The target is a DUF4825 domain-containing protein: MKWLKAHWKAPAVILILLLAWGSWYARPVDLYGLTGLTPSAVNTISFSLRQFDSCVPGGTIDVYGSCTPESPEWDAVREAVETLRFRRPPWNLLLQFFDSNFLTGRQTKDGDYHIMLTPIAQGGGYVNLQFFLDEWTYSSPWSNRNLTLWVEDSRETGNALAEALWSLLEEP

The starting antibody Fv, numbered sequentially along each chain: VH: EVQLQQSGPELVKPGASVKMSCKASGYTKVKDLIHWNKQSHGKSLEWIGYIDMDDGDTGYNHKFKGKATLTVDKSSSTAYMDVRTLTSEDSAVYYCGRLFIQVGIYWGQGTTLTVSS VL: DVLMTQTPLSLPVSLGDQASISCRSSQTLLASNGDIRLEWYLQKPGQSPKLLIYKASNRASGVPDRFSGSGSGTDFTLKISRVEAEDLGVYYCFQRYKKPLTFGGGTKLEIK

Folding the sequences together gives this model.
């Protein structure tokens, strides 16, 4: 009877530990919790903004930017990026070992944004963040594919970021 | 500050062509589009088309295709509109405007075209 | 082509009155990012048009807060809370959602 009690308790303890660890892994994190980058070491933020718009030549408008602490927009860009909160689906731990699964043939609409965002630390550590088709993903030197991120109000958050960054670059 | 300076008034005869200019000054970090609009006396505005100042790509209102031709001289930051086969119905004020895609159009002062015998 | 219909064509007011100008589009101007591709321009006598409102409700730089825009689908409104002499002129709505880009017929704001 002691073995049966200990045997039933051991699977329950293991399950509880797995659930606790999964909950911790999927906790809301900021950029630095996501990436392991040190906040004071990040010295460059590169970004690419694309808006789809059938009323312009080529159907897209692209803006590329890079800023450093010497840039006048640095504090605004850093604040916009640092207020983002992410959760990592627990299955990312398994998916990082497989090839990327991009959805081909998905249709963009006028007004859609595509954001690519790369914070870079002194010494060359970096993370690539992407917002496209209402989804957030990231990749890092430790991952050979884009991994899904859960972001609260994903569409609105991505649109708000794109508009904030764009306004820093386009002043009539 | 971005400013647009349009060429002066034109008085031309029917059947001729006219080429008016729009010089853009100032810096933009985004796609630099110049839009052209027509306003006949006492009437509303009509969109003619746009031109990308960097590569010269254009888009036209179908009503003006074949009538107006948009070009750009990138070295002088000047857009041109050539209106051909002029009639009295082409008499109007023609505006160029710089589009800020997240905002709107900021207009030049206009070029008055008078087509008269 | 997107048809833009403004009403009224002429709006006589007294200084200090509220004014309301209507614009209707023949189709929605709402883009996928939530932006409404509608703008309001004021053309004062003898001048080129000037941007007042963009994205249906945002005031352009330097535009007084007595101007406000609203609307979300095909019906849009420009309001002026207290009309001043410098507000007189012709107001145009303009859509940038679908080529060809089109203007409304204009609304002349004038003194009674």
């Amino acid at each position: 009877m002691k073995w049966l009690k200990a045997h039933w308790k051991a699977p329950a303890v293991i399950l509880i530990l797995l659930l606790a660890w999964g909950s911790w892994y999927a906790r809301p994190v900021d950029l630095y919790g996501l990436t392991g980058l040190t906040p004071s070491a990040v010295n460059t933020i590169s970004f690419s903004l694309r808006q789809f718009d059938s009323c312009v030549p080529g159907g897209t408008i692209d803006v590329y930017g890079s800023c450093t602490p010497e840039s006048p927009e640095w504090d605004a860009v850093r604040e916009a990026v640092e207020t983002l909160r992410f959760r990592r689906p627990p299955w990312n731990l398994l998916l990082q070992f497989f090839d990327s699964n991009f959805l081909t043939g998905r249709q963009t609409k006028d007004g859609d944004y595509h954001i690519m965002l790369t914070p870079i630390a002194q010494g060359g550590g970096y993370v690539n963040l992407q917002f496209f088709l209402d989804e957030w993903t990231y990749s890092s030197p430790w991952s050979n594919r884009n991994l899904t991120l859960w972001v609260e109000d994903s569409r609105e958050t991505g649109n708000a970021l794109a508009e904030a960054l764009w306004s820093l670059l386009e002043e009539p | 500050e971005v400013q647009l300076q349009q060429s002066g008034p034109e008085l031309v005869k029917p059947g001729a062509s006219v080429k008016m200019s729009c010089k853009a000054s100032g810096y933009t970090k985004v796609k630099d589009l110049i839009h052209w609009n027509k306003q006949s006396h006492g009437k509303s505005l009509e969109w003619i088309g746009y031109i990308d100042m960097d590569d010269g790509d254009t888009g036209y209102n179908h009503k003006f295709k074949g009538k107006a031709t948009l070009t750009v001289d990138k070295s002088s930051s000047t857009a041109y509109m050539d209106v051909r086969t002029l009639t009295s119905e082409d008499s109007a004020v023609y505006y160029c405007g710089r589009l800020f895609i997240q905002v709107g159009i900021y207009w030049g002062q206009g070029t008055t075209l008078t087509v008269s015998s | 082509d997107v048809l833009m219909t403004q009403t009224p064509l002429s709006l006589p007011v007294s200084l200090g009155d509220q004014a309301s100008i209507s614009c209707r589009s023949s189709q929605t101007l709402l883009a996928s990012n939530g932006d409404i591709r509608l703008e309001w321009y004021l053309q004062k006598p003898g001048q080129s048009p000037k941007l007042l409102i963009y994205k249906a409700s945002n005031r352009a730089s330097g535009v007084p807060d007595r101007f406000s825009g609203s609307g979300s689908g095909t019906d849009f409104t420009l309001k002026i809370s207290r009309v001043e002499a410098e507000d007189l002129g012709v107001y145009y709505c303009f859509q940038r959602y679908k080529k060809p880009l089109t203007f409304g017929g204009g609304t002349k704001l004038e003194i009674k």

All structures and outcomes here come from computation, not from experiments.

The first variant pairs H:V103I in the heavy chain with L:A31L in the light chain, and predicted affinity rises. In CDR-H3, isoleucine rests against target P172 just as valine does (target residues carry no prefix). In CDR-L1, alanine only grazes the loop at D110 and G111, while the longer leucine settles against it. H:Q102 also gains a backbone hydrogen bond to E170. Better packing is a plausible cause, though neither swap can take sole credit. This variant becomes the parent, the design that further swaps build on.

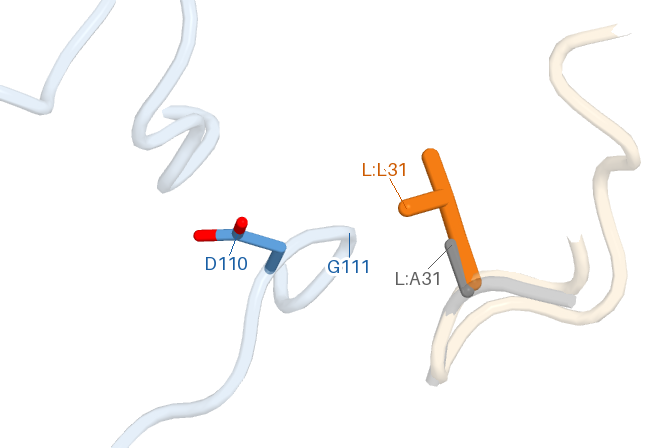
L:A31L beside D110 and G111, with the old side chain gray, the new one orange and target residues blue. Throughout, dashed lines are the polar contacts of just the one model drawn; the description keeps to bonds found in a majority of the models.

With L:D35N, predicted affinity is higher again. The CDR-L1 aspartate holds a negative charge close to the equally negative E163. Asparagine has nearly the same shape but is neutral, and it hydrogen bonds to that glutamate, probably turning a repulsion into an attraction. Nearby, Y113 switches its hydrogen bond from L:N33 to H:Q102. The swap joins the parent.

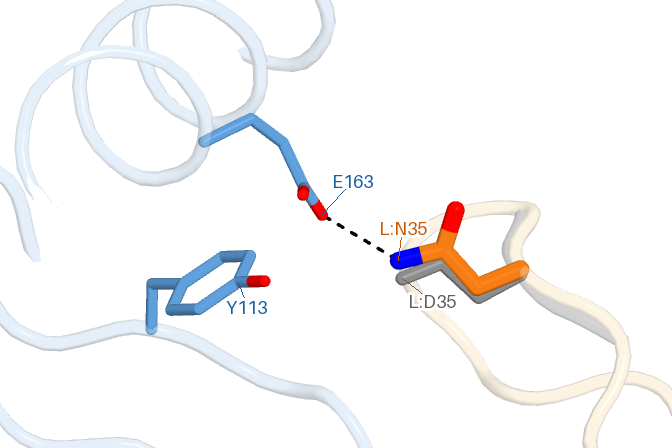
L:D35N with target Y113 and E163.

L:S32F leaves predicted affinity about the same. Serine hydrogen bonds with D110, D112 and R155. Phenylalanine keeps only the backbone link to D110, but lies against R106 and R155 as well as K109. The added packing may offset the lost bonds. The parent keeps its serine.

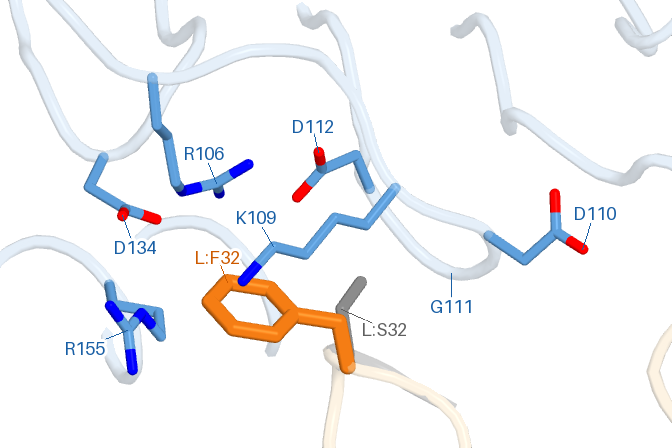
L:S32F among target R106, K109, D110, D112 and R155.

Combining H:V30L with L:N33Y is computed to be strongly unfavorable. In the parent, the CDR-H1 valine touches V63, W166 and E170, while the CDR-L1 asparagine nestles against G111 and Y113 and hydrogen bonds to the G111 backbone. The variant cannot be placed reliably on the target, so its contacts cannot tell us which swap is responsible.

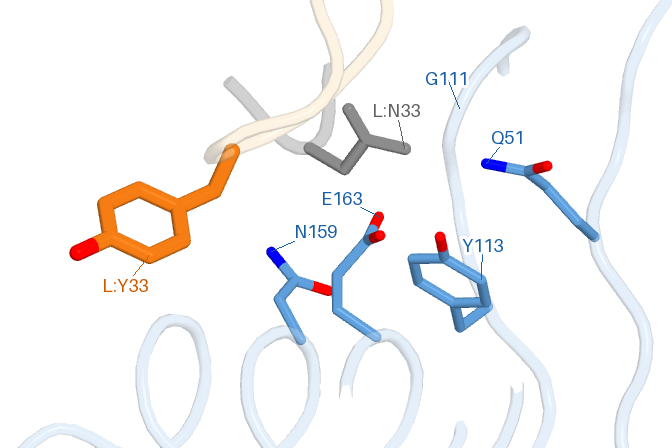
L:N33Y near target G111, Y113 and N159.

Next come H:F100Y and L:K99Y, and predicted affinity falls sharply. The CDR-H3 tyrosine covers E170, E171 and P172, as phenylalanine does. The CDR-L3 tyrosine keeps lysine's contact with C55 and adds a hydrogen bond to its backbone. However, H:L33 loses V56, and H:Y50 loses both C55 and V56. A bulky ring at L:99 may disturb how this target loop meets the heavy chain.

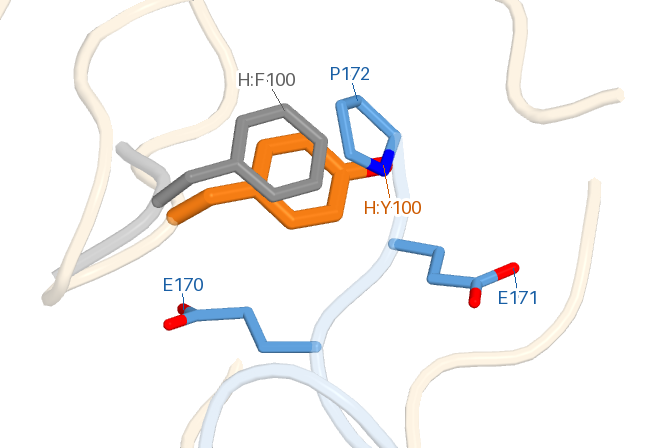
H:F100Y beside target E170, E171 and P172.

On its own, H:F100Y is computed to be neutral and is not kept. Either ring lies along E170 to P172, and the hydroxyl finds no new partner. This points to L:K99Y, alone or through the pairing, as the source of the previous drop.

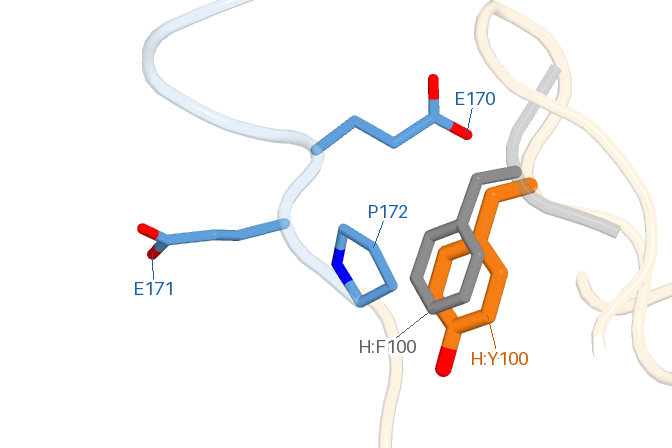
H:F100Y with target residues E170 to P172.

After the single swap L:N33L, predicted affinity is far lower. Leucine is close to asparagine in size, but its side chain cannot hydrogen bond to the G111 backbone. No dependable model of the complex emerges, so a need for polarity here is an inference. The result does show that changing L:N33 alone can cause a large loss.

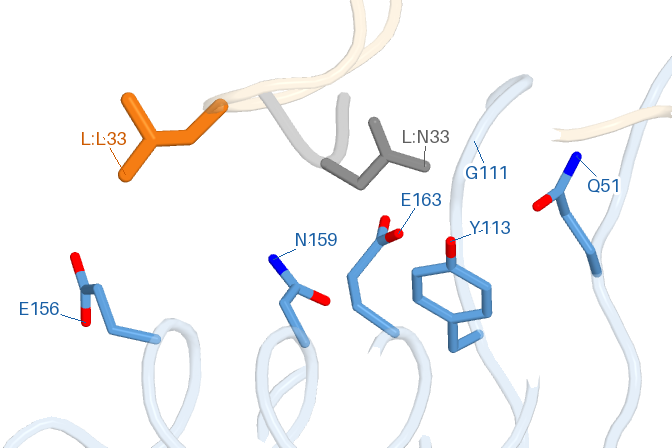
L:N33L laid onto the parent's pose, near target G111, Y113 and N159.

Pairing H:F100Y with H:I101V makes little difference to predicted affinity. Tyrosine again matches phenylalanine's contacts. The shorter valine gives up isoleucine's contact with W166 but keeps I61 and the backbone hydrogen bond to E170, suggesting that this position need not reach W166. The parent stands.

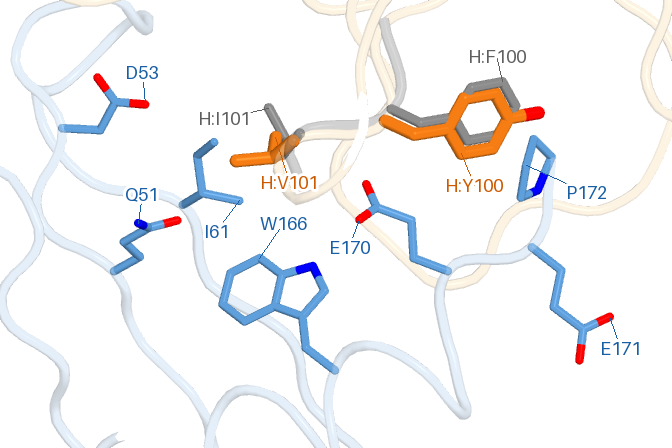
H:I101V and H:F100Y with target I61, W166, E170 and P172.

Predicted affinity falls with H:F100P. Phenylalanine spans E170, E171 and P172, whereas proline reaches only E170, and a new contact between H:Q102 and E170 does not make up the difference. Since tyrosine is tolerated, the target's C-terminal tail seems to favor a broad aromatic face. Proline may also constrain the CDR-H3 backbone.

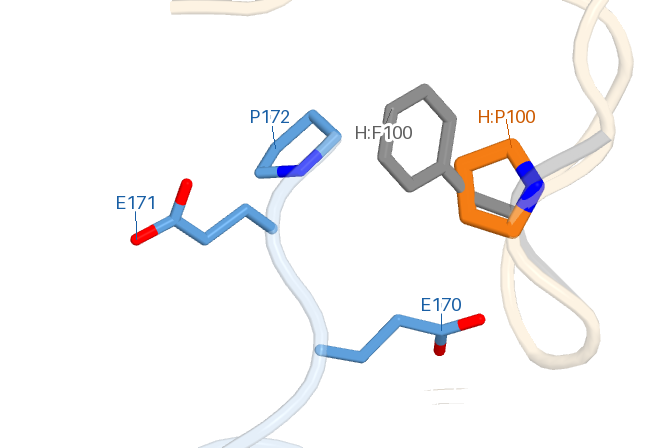
H:F100P next to target E170, E171 and P172.

H:I101W together with L:K99R leaves predicted affinity level. Tryptophan retains isoleucine's contacts, reaches D53 and V56, and hydrogen bonds to Q51, as L:R37 now does too. Arginine sits against C55 like the lysine it replaces. Meanwhile H:L33 loses V56 and P57, so gains and losses may cancel. Neither swap is carried forward.

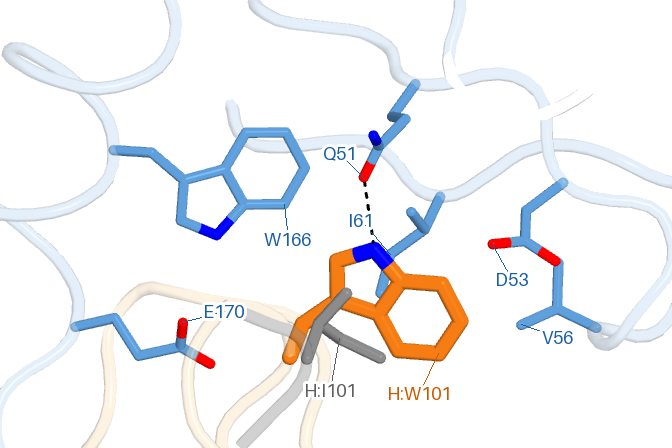
H:I101W among target Q51, D53, V56, I61 and W166.

The variant with H:I101V and L:K98V is also computed to be neutral, so the parent is unchanged. At H:101, valine again holds I61 and lets go of W166. At L:98, lysine and valine both merely brush C55, so there appears to be little direct interaction to lose.

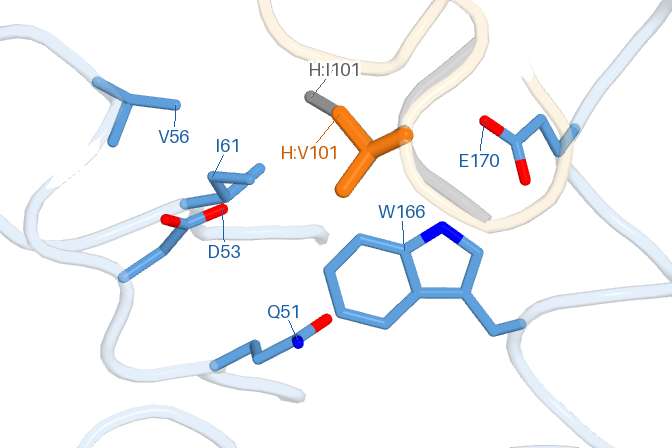
H:I101V with target I61, W166 and E170.

L:N33S lowers predicted affinity. Serine still touches Y113 and makes a backbone hydrogen bond to N159, but asparagine's bond and packing with G111 are gone. Elsewhere, L:R37 gains a hydrogen bond to Q51 and H:K29 loses contact with L169. A small polar residue costs less here than leucine, yet asparagine seems to have both the reach and the chemistry that G111 needs.

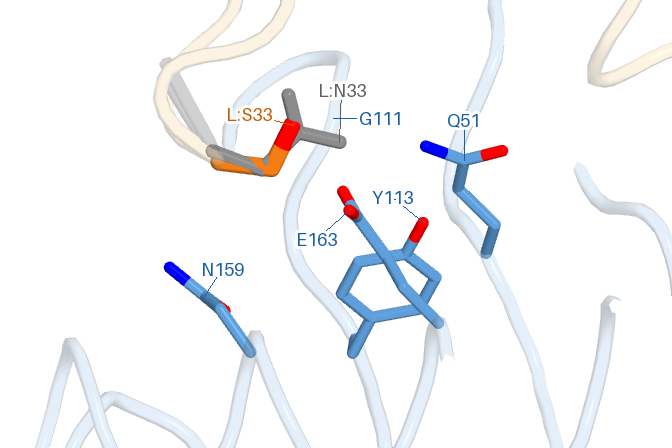
L:N33S beside target G111, Y113 and N159.

Swapping in H:I101V and H:Q102I is computed to be unfavorable. Valine sheds the W166 contact as before. Isoleucine at H:102 preserves glutamine's contact with W166 and its backbone bond to E170, but cannot make the side-chain hydrogen bonds to Q51 and Y113, although L:R37 picks up Q51. Because H:I101V is tolerated in other pairings, losing the glutamine is the likelier cause.

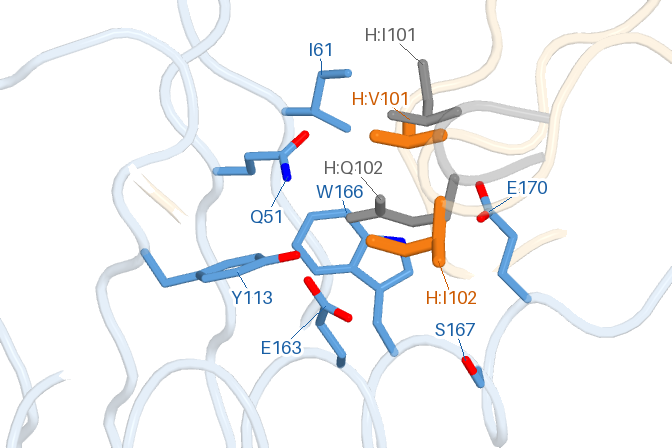
H:Q102I and H:I101V with target Q51, I61, Y113 and W166.

For H:L33F plus H:Y106I, predicted affinity is lower. Phenylalanine in CDR-H1 meets V56 and P57 just as leucine does, though nearby H:K31 loses I61. In CDR-H3, isoleucine hardly reaches P172, which the tyrosine lies against. Aromatic rings often pack well with proline, so that loss could matter, but the two swaps are not tested separately.

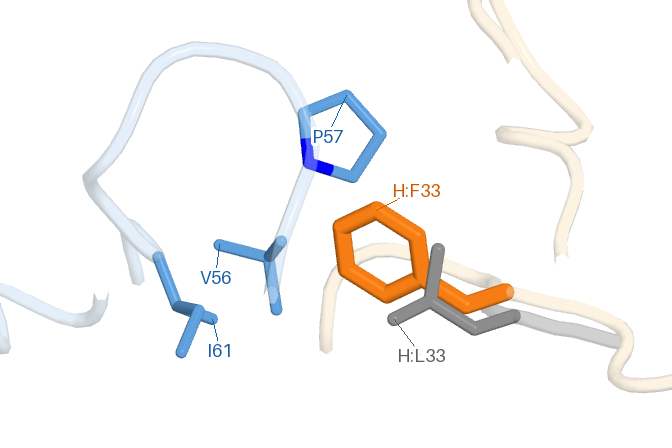
H:L33F near target V56, P57 and I61.

With H:K31P and L:K99L, predicted affinity rises. Proline in CDR-H1 stays against I61 while giving up lysine's hydrogen bonds to the backbones of P57 and T60. Leucine keeps the contact with C55, and H:V30 loses W166. These contacts do not explain the gain. Proline might steady its loop, or leucine might suit the nonpolar cysteine better than a charged residue does. Both swaps enter the parent.

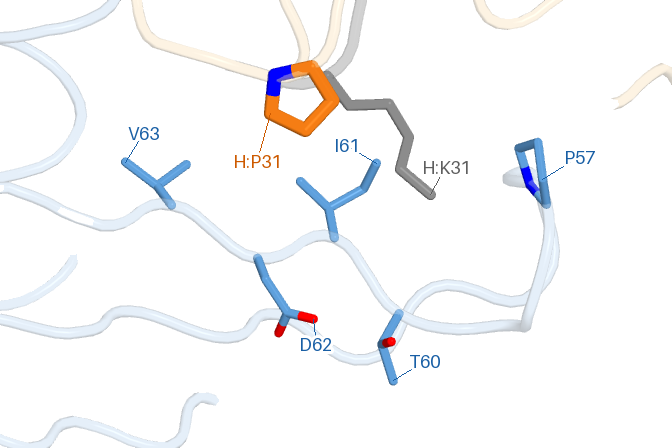
H:K31P with target P57, T60 and I61.

Adding H:Q102M and L:K98F to this parent makes predicted affinity fall steeply. Methionine touches Y113 and W166 but lacks glutamine's hydrogen bonds to Q51 and Y113, which pair with L:R37 and L:N33 instead. Phenylalanine, like lysine, only skims C55. L:Y97 gains contact with D110, but H:L33 comes away from V56 and P57, and H:Y50 from V56. Both the missing amide and the loosened loop may contribute.

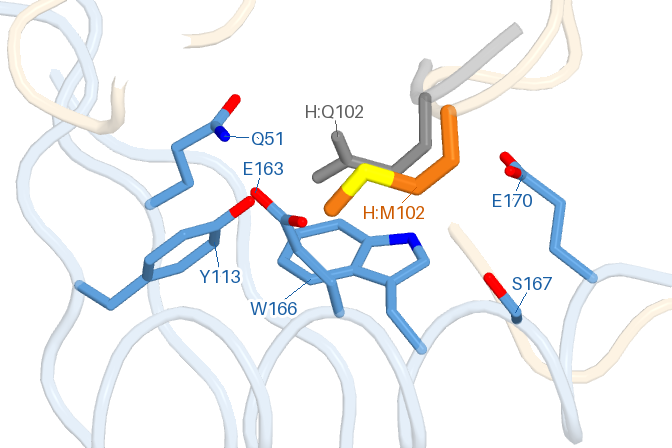
H:Q102M among target Q51, Y113, W166 and E170.

L:S32V with L:K98Y is computed to be unfavorable. Valine sits against K109, G111 and D112 but makes none of serine's hydrogen bonds, not even the backbone link to D110 that phenylalanine preserves. Tyrosine at L:98 remains at the fringe of C55. The lost bonds offer the simplest explanation, though an indirect effect of the tyrosine is possible.

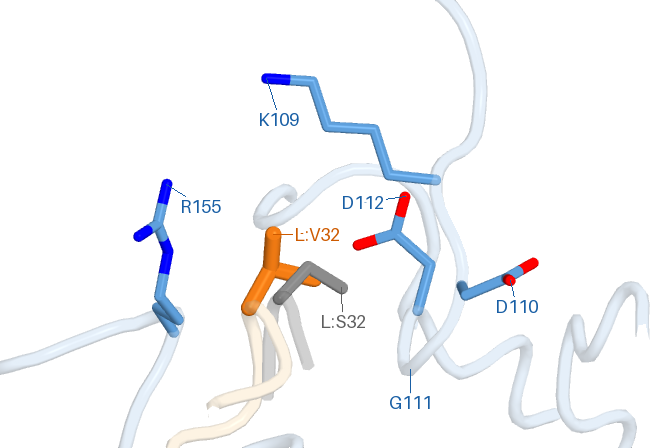
L:S32V beside target K109, D110, G111, D112 and R155.

The best design overall carries H:K31P, H:V103I, L:A31L, L:D35N and L:K99L. Its predicted affinity is far higher than that of the starting antibody, and its interface is modelled with moderate confidence.

Its sequence is: VH: EVQLQQSGPELVKPGASVKMSCKASGYTKVPDLIHWNKQSHGKSLEWIGYIDMDDGDTGYNHKFKGKATLTVDKSSSTAYMDVRTLTSEDSAVYYCGRLFIQIGIYWGQGTTLTVSS VL: DVLMTQTPLSLPVSLGDQASISCRSSQTLLLSNGNIRLEWYLQKPGQSPKLLIYKASNRASGVPDRFSGSGSGTDFTLKISRVEAEDLGVYYCFQRYKLPLTFGGGTKLEIK

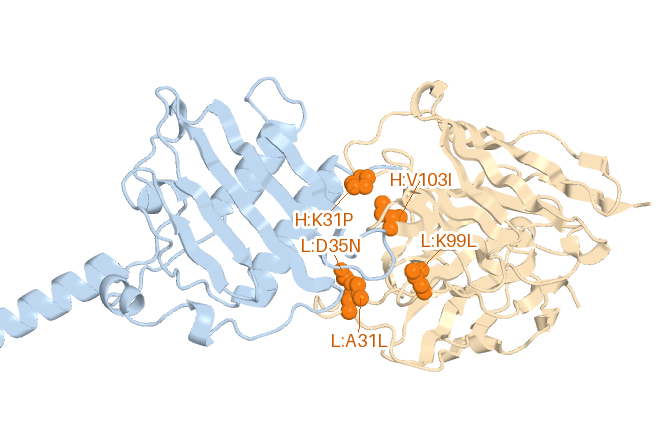
The final complex, with the target pale blue, the binder pale orange and side chains that differ from the start as orange spheres.

Against this target, the predictions favor a precise polar fit from CDR-L1: asparagine at L:33 for the G111 backbone, and a neutral hydrogen-bonding residue at L:35 facing E163. At L:32, serine and phenylalanine both serve, and both keep the backbone link to D110. In CDR-H3, the predictions favor glutamine at H:102 to bridge Q51 and Y113, and an aromatic ring at H:100 along the target's tail, where H:I103 and H:Y106 also meet P172. H:101 accepts hydrophobic side chains of quite different sizes against I61.

Around these positions, the favored residues are nonpolar: leucine at L:31 and L:99 and proline at H:31, though each is supported only as half of a pair. The predictions argue against a negative charge near E163, replacing L:N33, proline at H:100 and probably tyrosine at L:99. With less certainty, they also discourage nonpolar residues at H:102, aromatic rings at L:98, and changes that pull H:Y50 away from V56.